Q: What chemical problem does this site on bacterial deoxyuridine 5'-triphosphate nucleotidohydrolase pose?

A: Its strands expose hydrophobic side chains beside polar backbone groups and charged loops. A binder must cover the greasy patches while replacing the hydrogen bonds that polar groups make with water.

Q: Here is the target: MLTLKMKKMRPGAIIPKRATAGSAGLDLCACTEGEVVLKAGKRTVIPTGIAIAIENNETAAFIYARSGLGIKHGISLSNGVGVIDSDYRGEICVGLINTSNEDYAIQPGERIAQLVLAPVIPAEPTEVETLDETERGAGGFGSTGR

And the starting 63-residue minibinder, our first baseline: MSKKEQFKQAYKEFYHENVGNNFSKEKDEALKRFARAEAKKLGLTEEEMEEALAEIYAQGENQ

Here is the predicted structure of the unmutated complex.
């Protein structure tokens, strides 16, 4: 069983937990002093009050939207999926965008995103001039003898 | 708009354009460098900069 080290960075931070034993994600909760109104069409950054330690470079943490916020209120992550590198130890914040035409009030402690650990491959990029052909690629489109 | 509000707006823009929801040591260091440079440009003290940052992250501070 993998243990994920977590630290509270602010008073009122809520340690991320799974909603059920089968949930892929850990709930990230808003750690704000009061309600934050995210106006229609605007973006905001909401602190979670949480930092994590991923102690190898073959694991990353990903930030995913909550479907309830997206479907019901048009609230999504500002850039789709977030990525937390294994060497990041700072506070996790969630950038949200309101794509709807109605303001949305984010409450303290509200679940605003989810955190998922997943394996990643730290591949070393290497520039080459050519790529090996494949049988599919060699038989591609439009190449006919005339 | 006050120096503090100008700082907060510039910081939020930089954050959204360069960090978003992607966190790394390199991006964290870039954000810190930007914050200090912007505070210096606007004439904020370090204490004033830290207060402005705290307000951004609390989002419920008194105005």
């Amino acid at each position: 069983m993998l243990t994920l080290k977590m630290k509270k960075m602010r008073p009122g931070a809520i340690i991320p937990k799974r909603a059920t034993a089968g949930s892929a994600g850990l709930d990230l909760c808003a750690c704000t002093e009061g309600e934050v109104v995210l106006k229609a069409g605007k973006r905001t950054v909401i602190p979670t009050g949480i930092a994590i330690a991923i102690e190898n470079n073959e694991t990353a943490a990903f930030i995913y939207a909550r479907s309830g916020l997206g479907i019901k209120h048009g609230i999504s992550l500002s850039n789709g999926v977030g990525v937390i590198d294994s060497d990041y130890r700072g506070e996790i914040c969630v950038g949200l965008i309101n794509t709807s035409n109605e303001d949305y009030a984010i409450q303290p402690g509200e679940r605003i995103a989810q955190l998922v650990l997943a394996p990643v491959i730290p591949a070393e990029p290497t520039e080459v001039e050519t790529l090996d052909e494949t049988e599919r690629g060699a038989g591609g489109f439009g190449s006919t003898g005339r | 708009m006050s120096k503090k509000e100008q700082f907060k707006q510039a910081y939020k823009e930089f954050y959204h354009e360069n960090v978003g929801n992607n966190f790394s040591k390199e991006k964290d260091e870039a954000l810190k460098r930007f914050a200090r440079a912007e505070a210096k440009k606007l004439g904020l003290t370090e204490e004033e900069m830290e207060e402005a940052l705290a307000e951004i992250y609390a989002q419920g501070e008194n105005q």

What evidence do we have?

A: All structures and binding outcomes here are computed, with no measurements behind them.

Q: Does changing binder asparagine 21 to tyrosine and phenylalanine 23 to valine improve, impair or maintain binding?

A: It impairs predicted binding. Asn21 hydrogen-bonds to target Asn79 and Gly95, while Phe23 nestles among target Ile63, Ile84, Tyr88 and Cys93. The mutant cannot be placed reliably, and either substitution might disrupt this loop's fit.

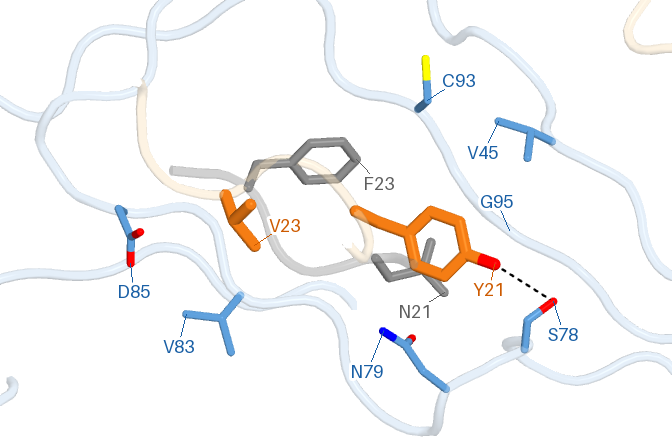
Asparagine 21 to tyrosine and phenylalanine 23 to valine, with old side chains gray, new ones orange, and target residues including Asn79 and Cys93 blue. Each close-up shows one of several predicted models, with close polar atoms joined by dashes; only those that persist from model to model count as bonds in the text.

Q: What would you expect from histidine 16 to serine, serine 24 to threonine, lysine 25 to arginine and alanine 58 to arginine?

A: Expect weaker binding. The original residues meet target Arg43, Thr44, Asp85, Asp87 and Glu33. No dependable arrangement emerges afterward, and no single substitution can be blamed.

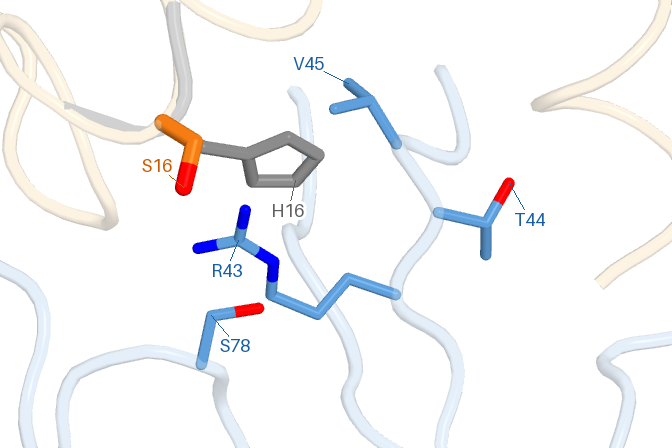
Histidine 16 to serine, overlaid on the earlier pose near target Arg43 and Thr44.

Q: Hypothetically, how would the binder fare with histidine 16 to leucine and lysine 25 to asparagine?

A: About the same, by prediction, so the baseline stays. Leu16 keeps target Arg43 and Thr44 and adds Val45, while position 25 still hydrogen-bonds with target Asp87.

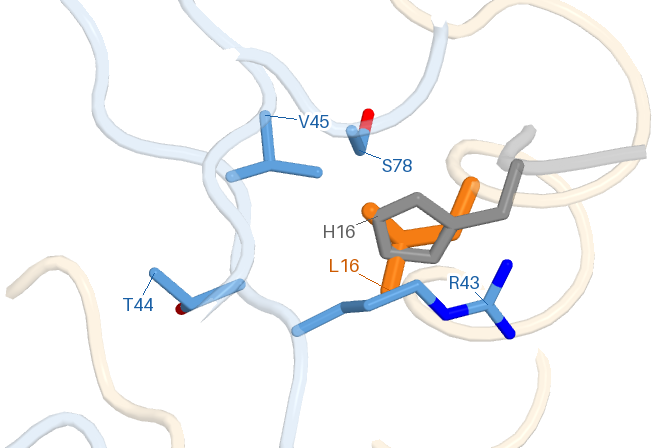
Histidine 16 to leucine beside target Arg43, Thr44 and Val45.

Q: Is the tyrosine 15 to valine mutant a stronger binder?

A: No, it is predicted to be weaker. Tyr15, in the first helix, rests against target Val45. Valine may be too short to reach, though the mutant's placement is uncertain.

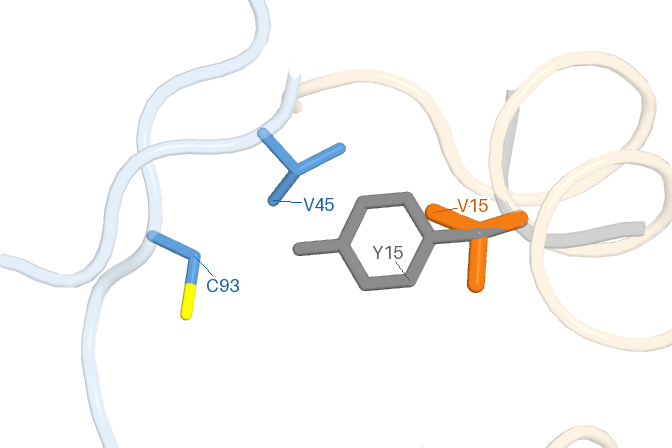
Tyrosine 15 to valine near target Val45 and Cys93.

Q: A colleague wonders how phenylalanine 23 to lysine compares with the baseline. Your opinion?

A: Predicted binding is poorer, with no convincing bound arrangement. Losing the ring's packing against target Ile63, Ile84 and Tyr88 may be costly in this sequence.

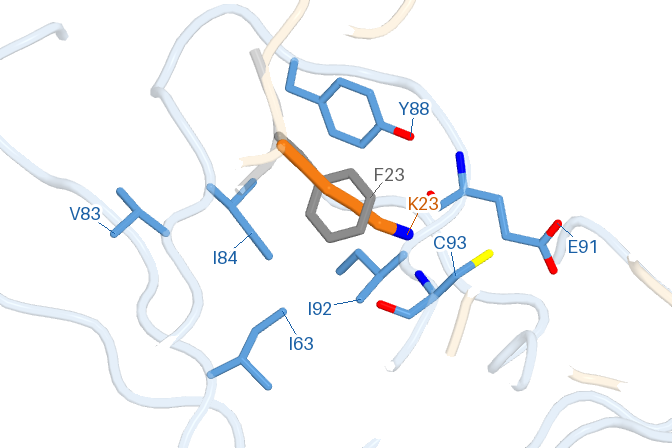
Phenylalanine 23 to lysine, overlaid on the earlier pose near target Ile84 and Tyr88.

Q: Can you estimate the effect of tyrosine 15 to tryptophan with phenylalanine 23 to histidine?

A: Predicted binding improves, making this the baseline. The broader Trp15 ring covers target Cys93 and Gly95 as well as Val45. His23 loses target Ile63 but keeps the backbone pairing with Val83 and Asp85, and hydrogen-bonds to Cys93's backbone, which a phenyl ring cannot do. Either substitution could be responsible.

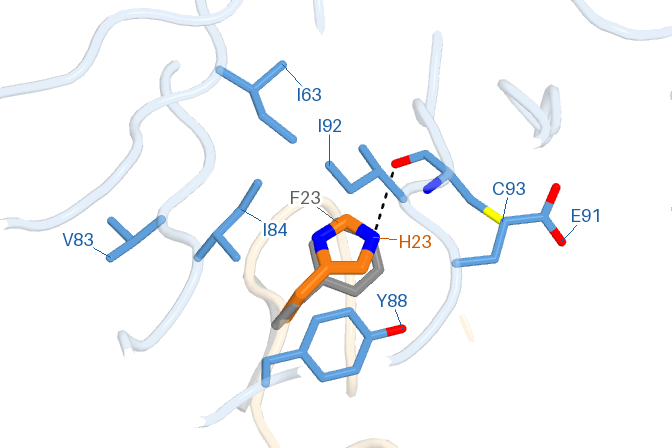
Phenylalanine 23 to histidine among target Ile84, Tyr88 and Cys93.

Q: What should I expect from asparagine 62 to glutamine?

A: Expect roughly unchanged binding, so the baseline stands. Asn62, in the binder's tail, hydrogen-bonds to target Val37's backbone and touches Leu38. Gln62 only grazes target Glu35 and Val37, suggesting the lost contacts matter little here.

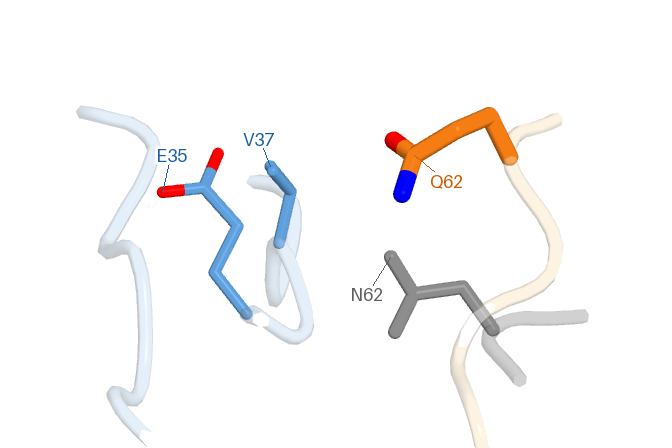
Asparagine 62 to glutamine near target Glu35 and Val37, with the old binder overlaid on the new pose.

Q: Hypothetically, where would histidine 23 to lysine leave this binder?

A: Far better off in the prediction, and the mutant becomes the baseline. Lys23 keeps the hydrogen bond to target Cys93's backbone and lies against Ile63, Ile84 and Tyr88. Plausibly its carbon chain supplies packing while its amine reaches a carbonyl. Lysine fares poorly here alongside Tyr15, so its benefit appears to depend on binder Trp15.

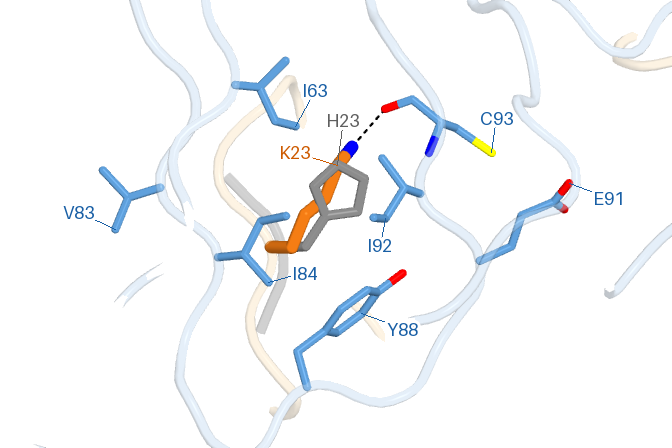
Histidine 23 to lysine among target Ile63, Ile84, Tyr88 and Cys93.

Q: Does aspartate 28 to glutamate give a stronger binder?

A: No, a far weaker one is predicted. Asp28, in the second helix, leans on target Tyr88. The extra methylene might disturb that fit in this sequence, but without a trustworthy placement the cause is unclear.

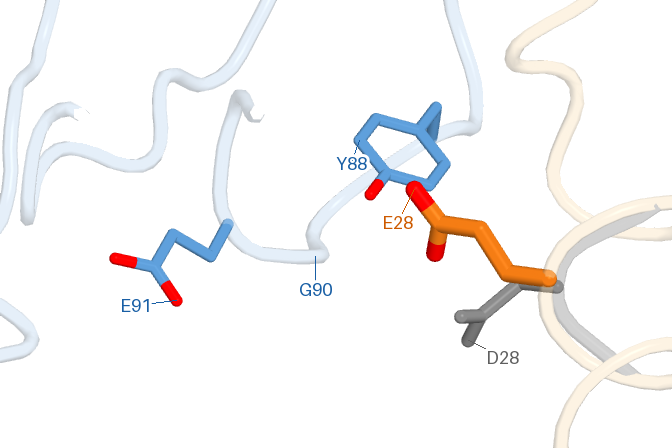
Aspartate 28 to glutamate, overlaid on the earlier pose near target Tyr88.

Q: What should I tell a colleague asking about isoleucine 56 to tyrosine with asparagine 62 to isoleucine?

A: That computed binding is far poorer. Position 56 only brushes target Val45 either way. Asn62 in this baseline hydrogen-bonds to the backbone of target Val37 and Lys39, whereas nonpolar Ile62 makes no lasting contact. That may loosen the tail, though neither substitution is tested alone.

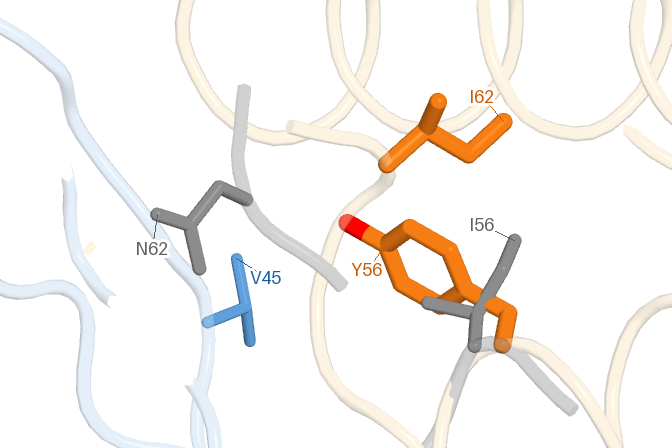
Asparagine 62 to isoleucine and isoleucine 56 to tyrosine, with target Val45 and the old binder overlaid on the new pose.

Q: Does glutamine 63 to valine improve, impair or maintain binding?

A: It improves modelled binding and is carried forward. The binder's last residue keeps its backbone pairing with target Arg43 and now packs against it too, perhaps along arginine's hydrocarbon stem.

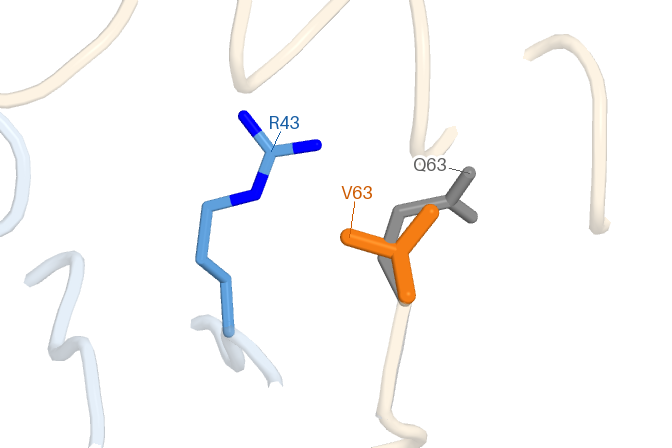
Glutamine 63 to valine beside target Arg43.

Q: What would you expect from histidine 16 to phenylalanine, asparagine 22 to threonine, lysine 23 to phenylalanine and valine 63 to arginine?

A: Expect much weaker binding. Phe16 covers more surface, but Thr22 and Phe23 lose side-chain hydrogen bonds to the backbone of target Val83 and Cys93, respectively. Arg63 lets go of target Arg43, possibly through charge repulsion. These effects cannot be separated.

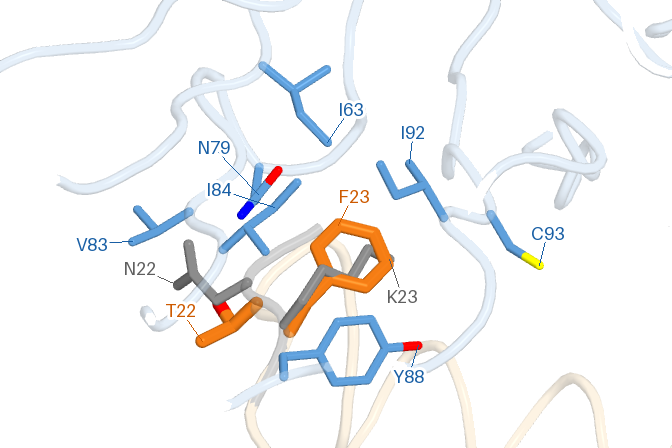
Lysine 23 to phenylalanine and asparagine 22 to threonine near target Val83, Tyr88 and Cys93.

Q: How would the binder do with histidine 16 to phenylalanine, aspartate 28 to glutamate, alanine 58 to serine and asparagine 62 to glutamine?

A: Better, by prediction, and all four enter the baseline. Phe16 extends from target Arg43 and Thr44 onto Val45 and Ser78, and Ser58 adds a backbone hydrogen bond with target Glu33. Gln62 preserves asparagine's contacts. Glu28 still meets target Tyr88, so a substitution harmful alone is tolerated in this company. None earns individual credit.

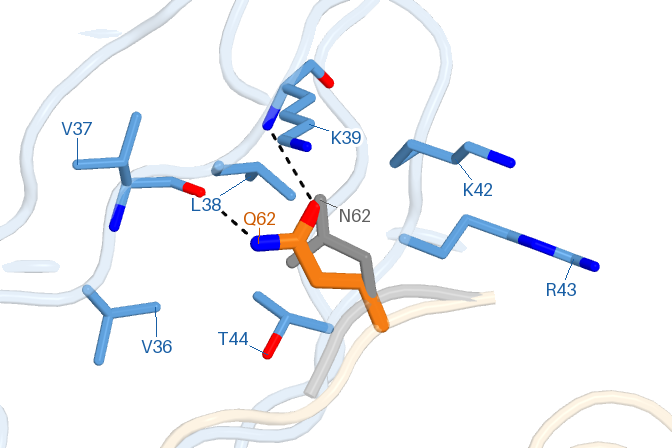
Asparagine 62 to glutamine beside target Val37, Leu38, Lys39 and Lys42.

Q: Is the lysine 12 to valine mutant stronger?

A: No, it is predicted to bind about as well and is not kept. Lys12 has no persistent contact and Val12 merely skims target Val45, suggesting a peripheral position.

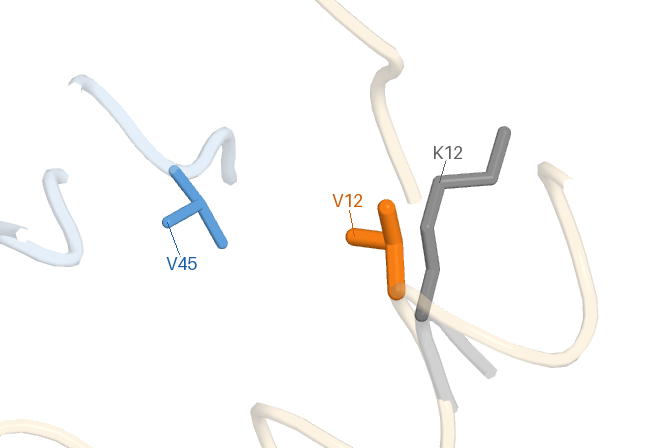
Lysine 12 to valine near target Val45.

Q: My colleague asks about glutamate 46 to arginine. What is your view?

A: Predicted binding is far poorer. Neither side chain, in the third helix, holds on to the target, so direct contacts do not explain it. Reversing the charge might unsettle the binder itself.

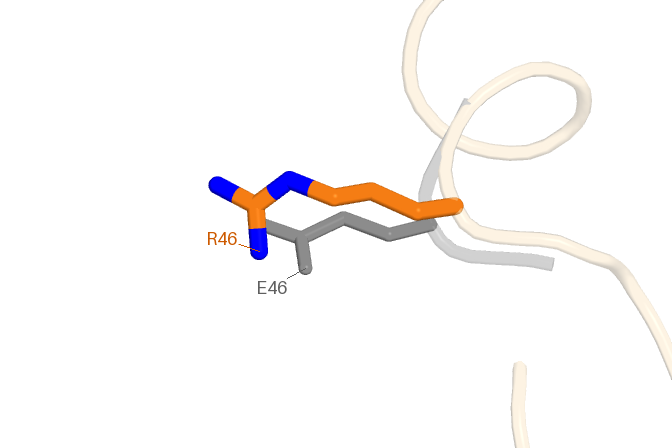
Glutamate 46 to arginine, with no target residue close enough to draw.

Q: What is your estimate for glutamine 59 to lysine?

A: It impairs computed binding. Both residues scarcely reach target Val36, leaving the decline unexplained.

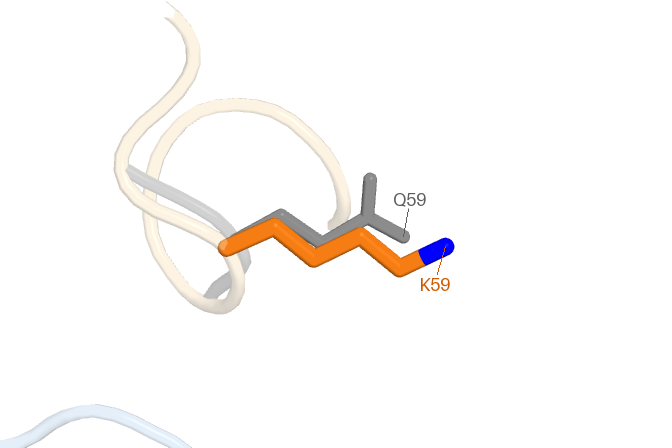
Glutamine 59 to lysine, with no target residue within drawing range.

Q: What would you expect from glutamate 47 to alanine?

A: Expect far weaker binding. Neither residue engages the target steadily. Binder Asn21 loses hydrogen bonds to target Ser78 and Asn79, but the link to this third-helix substitution is unclear.

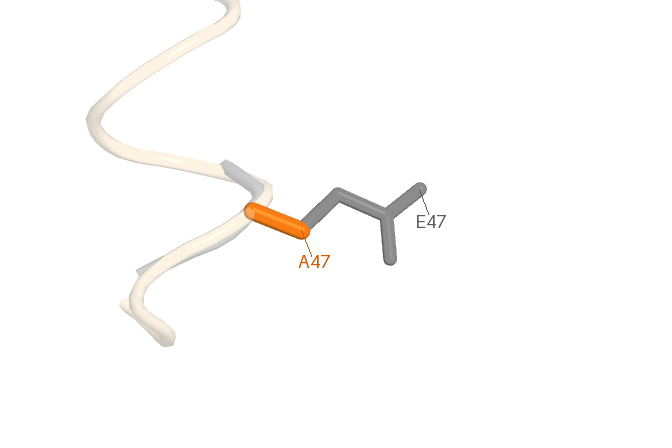
Glutamate 47 to alanine, with no target residue near enough to show.

Q: Which design comes out best overall?

A: The one carrying Trp15, Phe16, Lys23, Glu28, Ser58, Gln62 and Val63, predicted to bind far better than the start: MSKKEQFKQAYKEFWFENVGNNKSKEKEEALKRFARAEAKKLGLTEEEMEEALAEIYSQGEQV

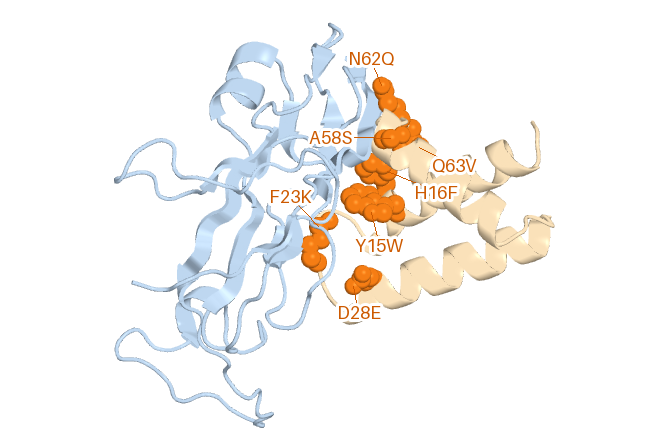
The final complex, with the target pale blue, the binder pale orange and side chains that differ from the start as orange spheres.

Q: What does this target want from a binder?

A: The predictions favor a loop that satisfies the target's backbone: Asn21 bonding to target Gly95, Asn22 to target Val83, and a long hydrogen-bond donor, Lys23, reaching past hydrophobic side chains to target Cys93. That lysine is favored together with a large aromatic, Trp15, over target Val45. Binder Phe16 and Tyr57 extend the aromatic cover. In the tail, the predictions favor an amide at 62 and a compact hydrophobic residue at 63, against target Arg43.

They disfavor shrinking binder position 15 to valine, placing lysine at 59, or swapping Glu46 for arginine or Glu47 for alanine, although those glutamates lack steady target contacts. Positions 23 and 28 are best judged in context, since the same substitution can fare differently as the rest of the binder changes.